Side-chain changes in a minibinder against a DsbD family protein

The target was a protein-disulfide reductase DsbD family protein from Flavobacteriaceae, possibly a single domain of it.

Target sequence: MKYIIVSIFTLLSLQVNSQLLDPADWEFSSVTAKVGETQEIKLQVILDDSWYIYSNDQDTDLGPRPTEVIFERHSSYELLGELRPIKVKEKYDDIWEGNIRYIDESGGGFVQKIKILQDNPVIRGTIVYSACSMVTGQCVFPEEEFKIKVLNP

Starting binder: DEEKRAALRFLFAFALFEAREGKDTKKAKRLLLKFIRAVKRVFGEEDEEFDEFEKNDEPDLEEIEERARELASKYGLDPEAVQ

Predicted complex (target, then binder):
Amino acid sequence: MKYIIVSIFTLLSLQVNSQLLDPADWEFSSVTAKVGETQEIKLQVILDDSWYIYSNDQDTDLGPRPTEVIFERHSSYELLGELRPIKVKEKYDDIWEGNIRYIDESGGGFVQKIKILQDNPVIRGTIVYSACSMVTGQCVFPEEEFKIKVLNP
Amino acid sequence: DEEKRAALRFLFAFALFEAREGKDTKKAKRLLLKFIRAVKRVFGEEDEEFDEFEKNDEPDLEEIEERARELASKYGLDPEAVQ
């Protein structure tokens, strides 16, 4: 009985470590703007070594699931244009049989242009993404909520 | 080739994710079949049973996933086995 309990605990510890994979750290800086101004917000990411996430413009038919940023709708601001990736890399992948657009440990992120419609808006949303390790072959499919305050000058 | 093995594990992980979501059966089937074909290409797998799946016009998702998991186990590509 004692040895069975120890074995079960050891297996559970391994499972907990796998469930605690958190390879991405996101940064959401506040911005300063007046009503009527256009501003860019940045969703920046730092990844653990050998981890990838996939660009929002990744071809979903030929490659891995793209990153999606879902903005809450609100009358205090307006999204201008499309989300744009930064520091994205591209390579042909024989397994996927197509070009893969990705962000790696060198860092990167996404930029969204906005127009301010009311004082001090709070821009909320969710980043839905996939991250994969080139070392272990493991993938996770997390979501990251964000809140960006627009401050008065 | 460790890079190809990693990419196969990525593809299988995405396919399983789509299958678990249950919202787009066609996409889940497509990714699982892509994985099976890629394993066959990379490891030279000759598989008369898989050839018979392709003769069957509409194998269901469960049948395709079962075959994909058999291949993943055979070549050490199951991402869940690491967990």
């Amino acid at each position: 009985m004692k040895y069975i309990i120890v074995s079960i605990f050891t297996l559970l510890s391994l499972q907990v470590n796998s469930q605690l994979l958190d390879p991405a750290d996101w940064e959401f800086s506040s911005v300063t703007a007046k009503v009527g101004e256009t501003q860019e917000i940045k969703l920046q990411v730092i990844l653990d070594d050998s981890w990838y996430i996939y660009s929002n413009d990744q071809d979903t038919d030929l490659g891995p699931r793209p990153t999606e940023v879902i903005f809450e709708r609100h009358s205090s601001y307006e999204l201008l244009g499309e989300l744009r990736p930064i520091k994205v890399k591209e390579k042909y992948d024989d397994i996927w049989e197509g070009n893969i657009r990705y962000i790696d440990e060198s860092g990167g992120g996404f930029v969204q242009k906005i127009k301010i419609l009311q004082d001090n808006p709070v821009i909320r949303g969710t980043i839905v993404y996939s991250a994969c390790s080139m070392v272990t072959g493991q993938c996770v499919f997390p979501e990251e909520e964000f809140k960006i305050k627009v401050l008065n000058p | 080739d460790e890079e190809k093995r990693a990419a196969l594990r990525f593809l299988f992980a995405f396919a399983l994710f789509e299958a678990r979501e249950g919202k787009d059966t066609k996409k889940a089937k497509r990714l699982l079949l892509k994985f099976i074909r890629a394993v066959k290409r990379v490891f030279g797998e000759e598989d008369e049973e898989f050839d018979e799946f392709e003769k069957n016009d509409e194998p269901d998702l469960e049948e395709i996933e079962e075959r994909a998991r058999e291949l993943a186990s055979k070549y050490g590509l199951d991402p869940e086995a690491v967990q």

All structures here were computed, and every effect on binding is a prediction, not a measurement.

As a variant of the starting design, the first parent, F14H was predicted to be a stronger binder. In the binder's first helix, Phe14 had packed against the target's Tyr54, Pro64, Arg65, Trp96, Ser130, Cys132 and Phe141. His14 kept most of this packing and added hydrogen bonds to Ser130 and the Arg65 backbone. A ring with polar atoms probably suited this partly polar pocket. The mutant became the parent.

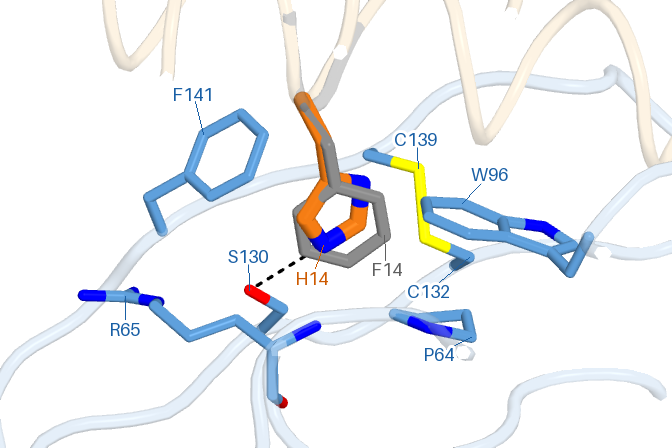
F14H near Pro64, Arg65, Trp96 and Ser130, with the old side chain gray, the new one orange and target residues blue. Only one of the repeated predictions is pictured each time, with dashes for its possible hydrogen bonds; the text follows the consensus of the predictions, so the two can differ.

With R30K+L31I, in the binder's second helix, binding was likely to be far poorer. Lys30 replaced the arginine's salt bridge to the target's Asp61 with a hydrogen bond to its backbone. Leu31 had only grazed the target's Trp96, whereas Ile31 packed against Gly63, and the binder's His14 lost its packing with Ser130. These modest shifts did not readily explain so large a loss, and the parent was retained.

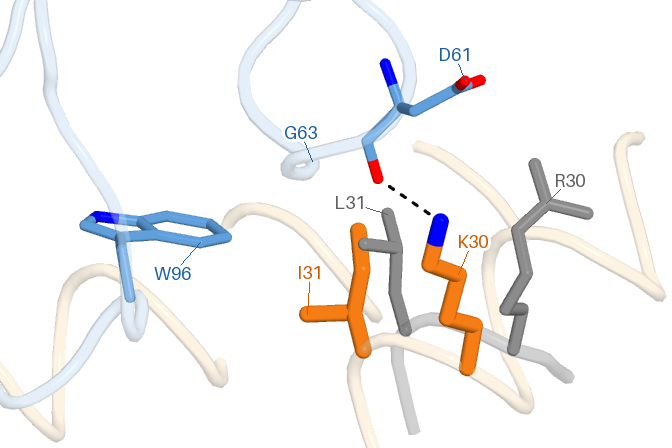
R30K+L31I near the target's Asp61, Gly63 and Trp96.

A6L, in the first helix, was expected to leave affinity intact. Alanine and leucine both rested against the target's Met134, so the extra hydrophobic bulk found no new packing partner. The mutation was not kept.

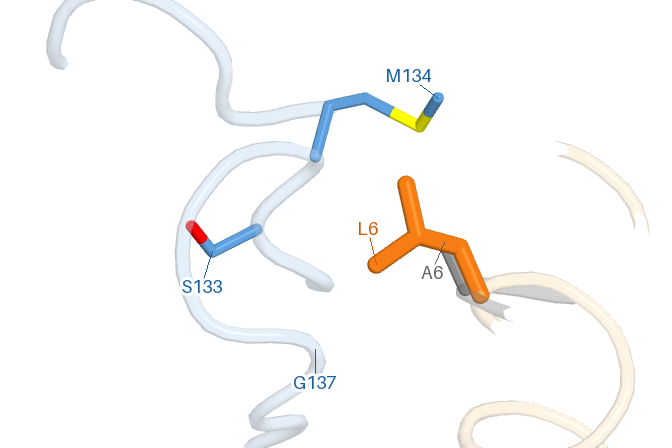
A6L beside the target's Ser133, Met134 and Gly137.

The binder with F10T+E46D was predicted to outbind the parent. Phe10 had lain across the target's Cys132, Ser133, Met134, Gly137 and Cys139. The smaller Thr10 still packed against both cysteines and hydrogen-bonded to the Gly137 backbone, and the two main chains also bonded there. Nearby, the binder's Arg9 gained a hydrogen bond to the Thr136 backbone, while His14 exchanged its bond to Ser130 for packing against Tyr54. Loop residue 46 had no lasting target contact in either form. A closer fit to the target's exposed backbone around position 10 was therefore the likelier cause, although neither mutation was tested alone. Both joined F14H in the new parent.

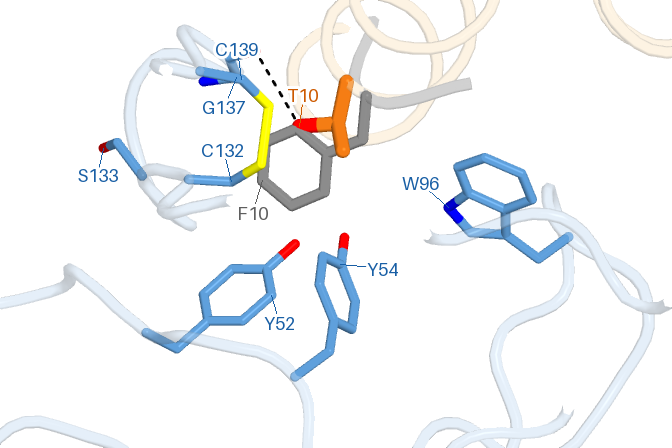
F10T beside the target's Cys132, Gly137 and Cys139.

K34R, in the second helix, seemed from the model to leave affinity where it was. Lys34 had packed against the target's Trp96, hydrogen-bonded to its backbone and formed a salt bridge with Glu97. Arg34 kept the backbone bond and added another to Leu62, but lost the packing and the bridge. The exchange brought no evident advantage and was set aside.

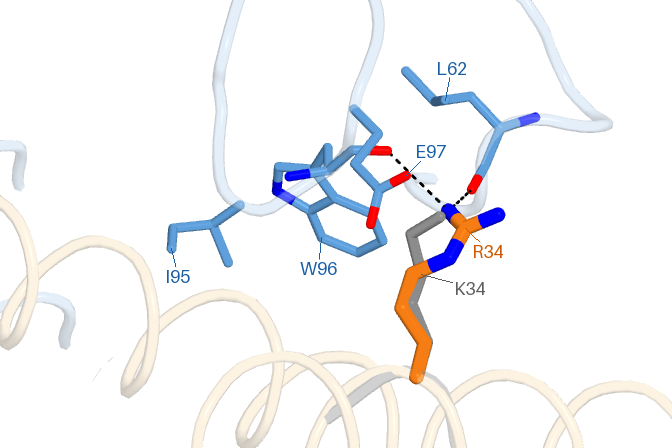
K34R near the target's Leu62, Trp96 and Glu97.

As a variant of the parent, A6I+A81V was an equally effective binder in the prediction. Ile6 packed against the target's Met134, Val135 and Thr136, which alanine had only brushed. In the binder's terminal loop, Val81 made a glancing contact with Gln138, while neighboring Val82 lost its packing with Thr136. The parent stayed unchanged.

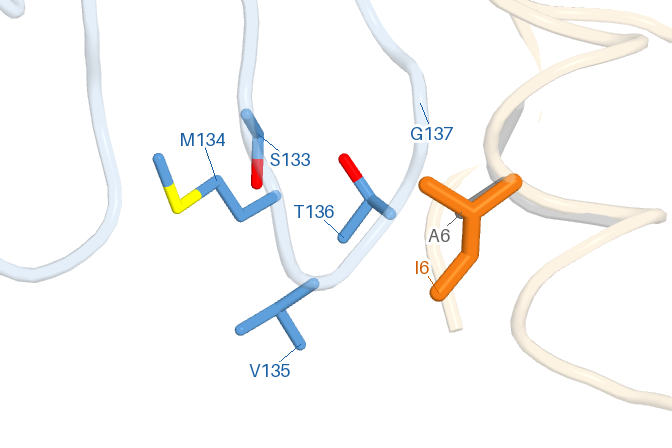
A6I beside the target's Met134, Val135 and Thr136.

If A7G was introduced, binding was likely to be comparable. Ala7, in the first helix, had packed against the target's Ile95, which glycine scarcely reached. The methyl group appeared dispensable, perhaps because the binder's Leu8 and Leu11 also covered Ile95. Glycine was not adopted.

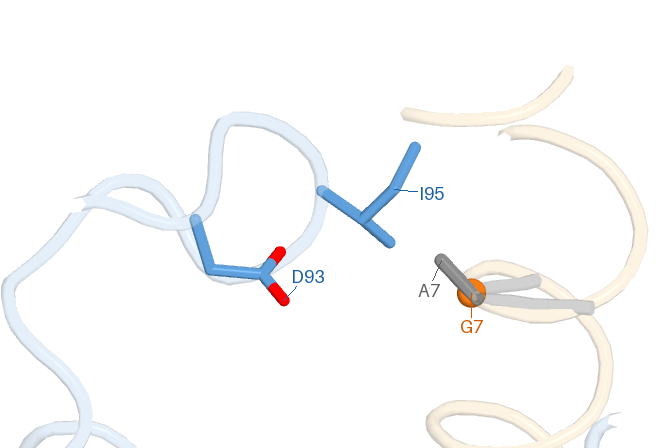
A7G near the target's Asp93 and Ile95.

A6I+E80A was expected to preserve affinity. Ile6 again covered the target's Met134, Val135 and Thr136. Binder loop residue 80 had no stable contact before or after, although adjacent Pro79 gained a backbone hydrogen bond to the target's Gln138. Added packing at position 6 again gave no apparent return, and neither mutation was kept.

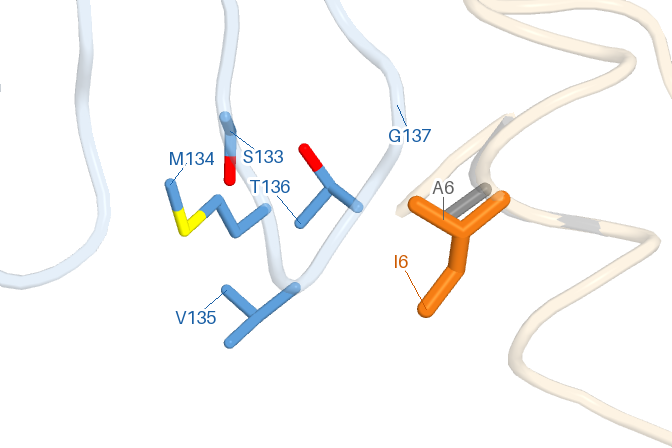
A6I against the target segment from Ser133 to Gly137.

The binder with A7G+A81V matched the parent in predicted binding. Gly7 again gave up most of the contact with the target's Ile95, and residue 81 made no lasting contact as alanine or valine. The binder's Ala13 picked up packing against Phe141 without evident benefit, so the parent remained.

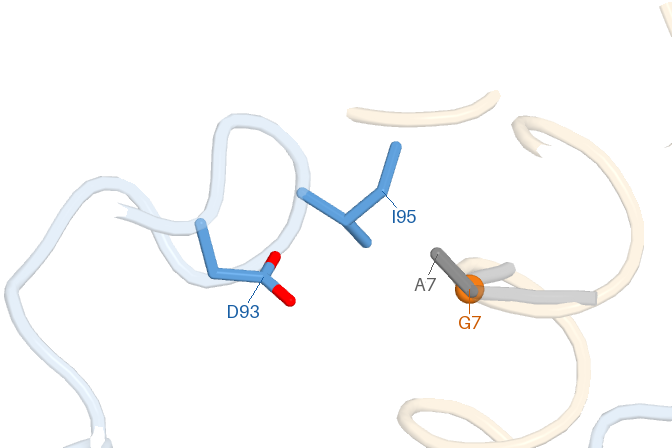
A7G and the target's Asp93 and Ile95.

It appeared that K34A left predicted affinity unchanged. Alanine lost all the lysine's contacts with the target's Trp96 and Glu97. These interactions evidently contributed little overall, possibly because water competes well for exposed charged groups. The mutation was not carried forward.

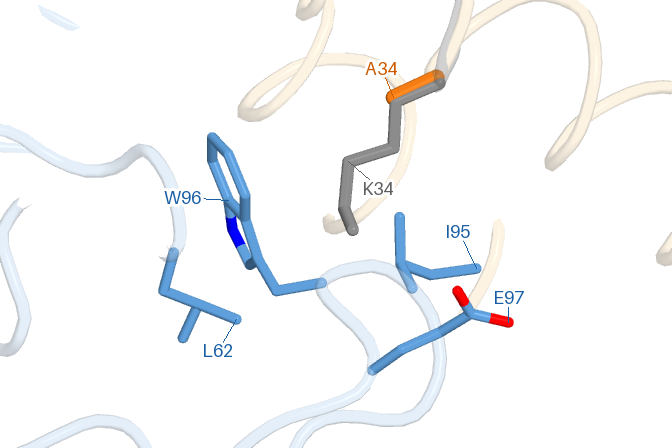
K34A near the target's Ile95, Trp96 and Glu97.

Relative to the parent, F17L+K27E was modeled as an equally good binder. Leu17, in the first helix, packed against the target's Arg65 and Phe141 as phenylalanine had, and the binder's Glu18 and Glu21 gained salt bridges to Arg65. In the second helix, Lys27 had skimmed the target's Thr60 and Gly63, and Glu27 skimmed only Gly63. An aromatic ring seemed unnecessary at position 17, but the pair was not adopted.

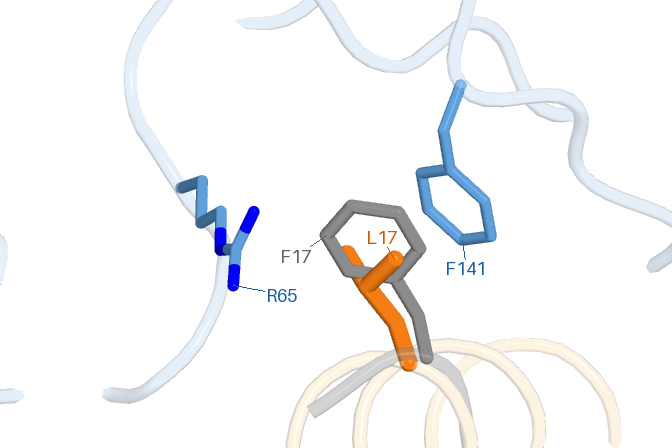
F17L beside the target's Arg65 and Phe141.

With R9L, binding was likely to be similar. Leucine preserved the arginine's packing against the target's Gly137 but lost its hydrogen bond to the Thr136 backbone. Elsewhere, the binder's His14 regained its bond to Ser130, which may have compensated. The parent kept Arg9.

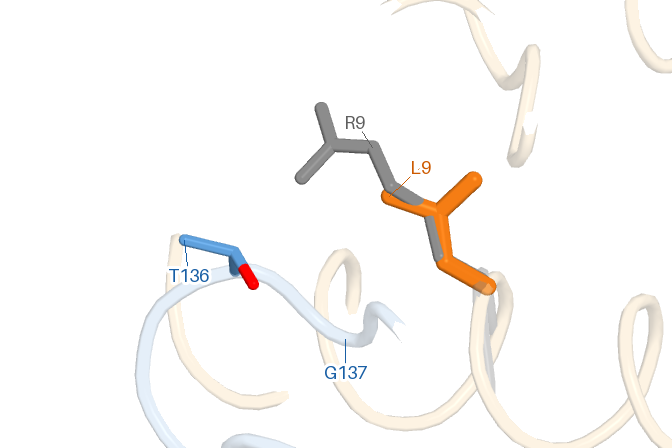
R9L beside the target's Thr136 and Gly137.

A13P+E80S was expected to lower affinity sharply. Pro13 kept the alanine's packing against the target's Cys139 and added Phe141, while residue 80 still had no lasting contact. However, the binder's Arg9 and Val82 lost their contacts with Thr136, and its Lys4 lost a salt bridge to Asp94. Proline cannot donate a backbone hydrogen bond and may have distorted the first helix, though it was not tested alone. The pair was discarded.

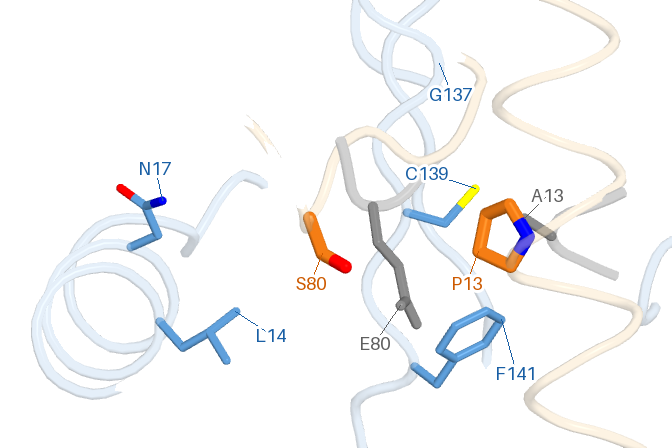
A13P+E80S, with the target's Gly137, Cys139 and Phe141.

The binder with L31M was predicted to equal the parent. Flexible Met31 packed against the target's Gly63 and Trp96, both of which leucine had only grazed. Filling this space was tolerated without apparent gain, and leucine stayed.

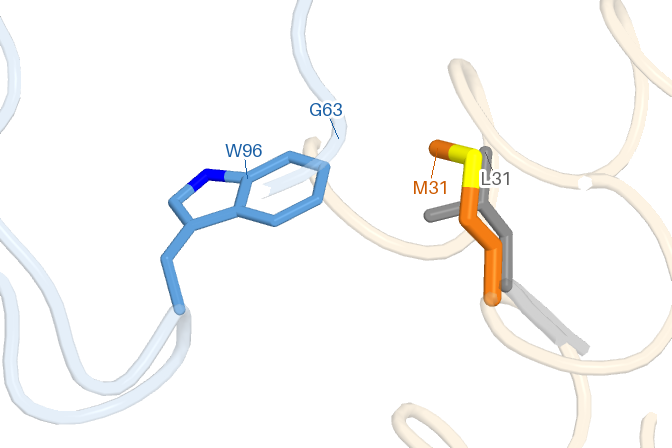
L31M near the target's Gly63 and Trp96.

T10R+H14E seemed to leave computed affinity where it was. Arg10 retained the threonine's cysteine packing and main-chain bond with the target's Gly137, and reached out to hydrogen-bond with Tyr52 and the backbones of Ser133 and Met134. Glu14 kept the histidine's contact with Trp96 and bonded to Ser130, but lost Tyr54, Pro64 and Phe141. Gains at one site may have offset losses at the other. The parent was retained.

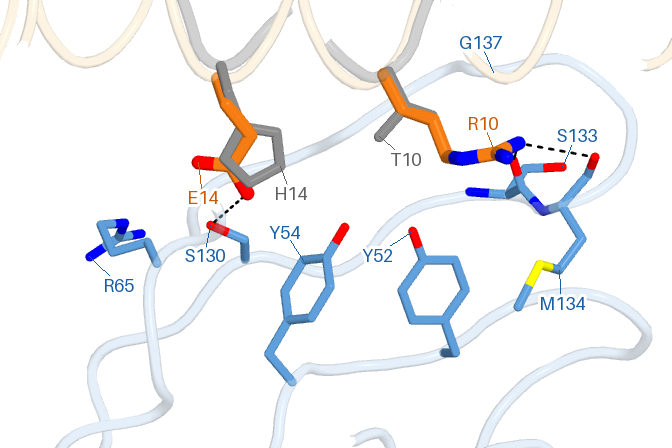
T10R+H14E near the target's Tyr52, Ser130, Ser133, Met134 and Gly137.

As a variant of the parent, K29R was predicted to bind equally well. This second-helix position made no sustained contact with the target in either form, and its charge was conserved. The mutation was not kept.

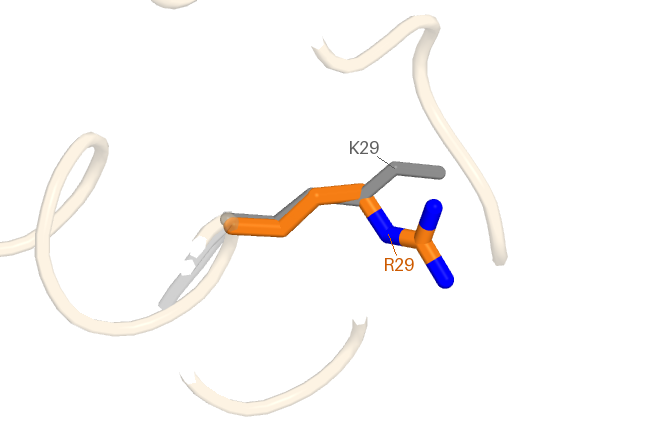
K29R, with no target residue near enough to be shown.

If T10F+A13E was introduced, binding was likely to be much poorer. Phe10 recovered its broad packing but lost the threonine's hydrogen bonds to the target's Gly137. Glu13 packed against Cys139, as alanine had, and bonded to its backbone. The binder's contacts from Lys4 to Asp94, and from Arg9 and Val82 to Thr136, disappeared. Bulk at position 10, bulk and charge at 13, or both may have unseated the helix. Neither was kept.

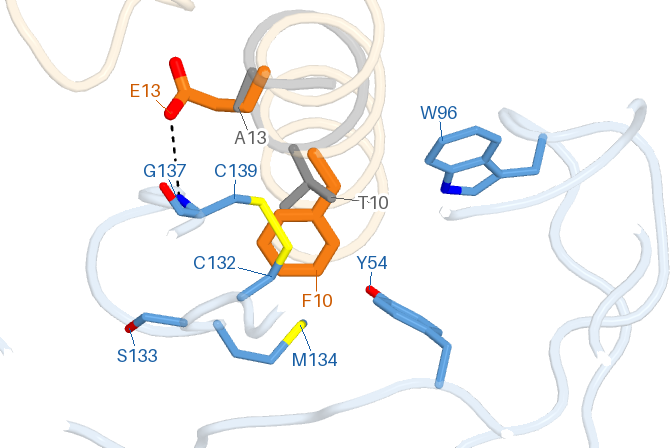
T10F+A13E near the target's Cys132, Met134, Gly137 and Cys139.

F17M was expected to leave affinity intact. Like phenylalanine and leucine, methionine packed against the target's Arg65 and Phe141, and salt bridges again formed from the binder's Glu18 and Glu21 to Arg65. The site seemed to accept varied hydrophobic shapes, and Phe17 remained.

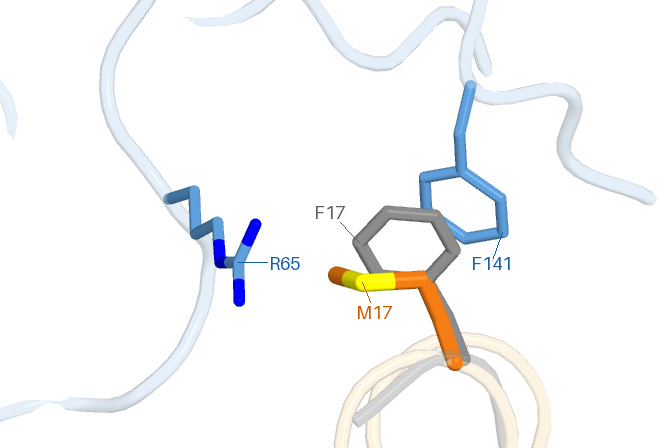
F17M beside the target's Arg65 and Phe141.

The binder with R30K matched the parent in the prediction and was not adopted. Arginine and lysine both hydrogen-bonded to the backbone of the target's Asp61. This cast suspicion on L31I in the earlier R30K+L31I mutant, perhaps because isoleucine, branched close to the backbone, fitted the helix less well than leucine or methionine. The parents differed, however, so the inference remained tentative.

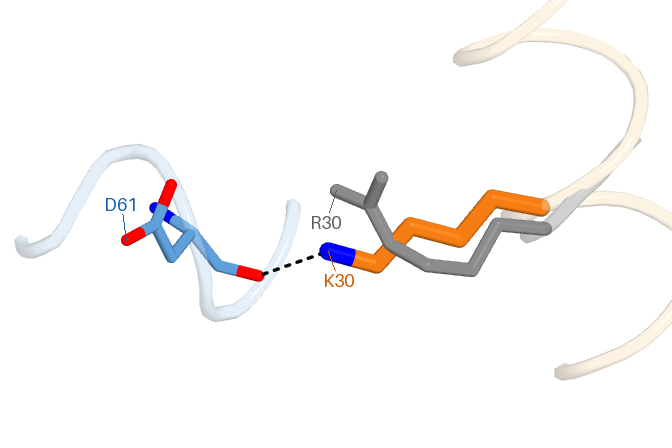
R30K beside the target's Asp61.

The best design overall carried F10T+F14H+E46D and was predicted to bind better than the starting design, with a confidently modeled interface.

Final binder: DEEKRAALRTLFAHALFEAREGKDTKKAKRLLLKFIRAVKRVFGEDDEEFDEFEKNDEPDLEEIEERARELASKYGLDPEAVQ

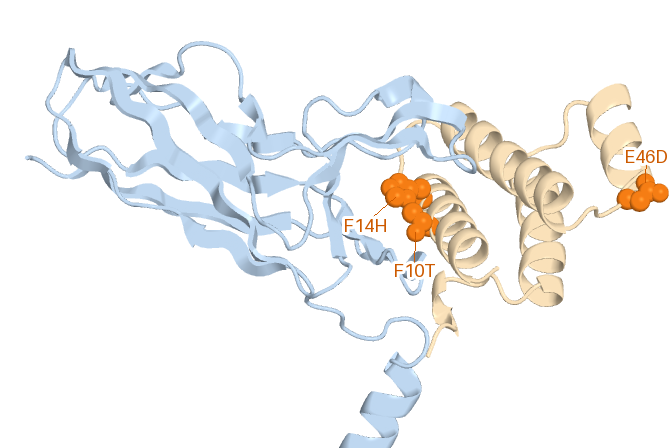
The final complex, with the target pale blue, the binder pale orange and side chains that differ from the start as orange spheres.

For this target, the predictions favored an interface carried by the binder's first helix. Position 14 did better with a polar ring, histidine, than with phenylalanine beside the target's Pro64, Trp96 and Phe141. Position 10 appeared to favor a hydrogen-bonding side chain that packed on Cys132 and Cys139 and allowed main-chain bonding to Gly137, as threonine did, or arginine when paired with Glu14. Small Ala13 sat against Cys139, and position 17 accepted each hydrophobic residue tried against Arg65 and Phe141. The binder's Leu8 and Leu11 covered Ile95, and its Lys4 and Arg41 formed salt bridges with Asp94 and Glu97, though none was varied.

The predictions gave little reward for extra bulk at binder position 6 or for the changes tried at 7, 9, 29 and 34. They argued against proline or glutamate at 13, a return to phenylalanine at 10, and isoleucine at 31, with the reservation that each of these came with a second mutation.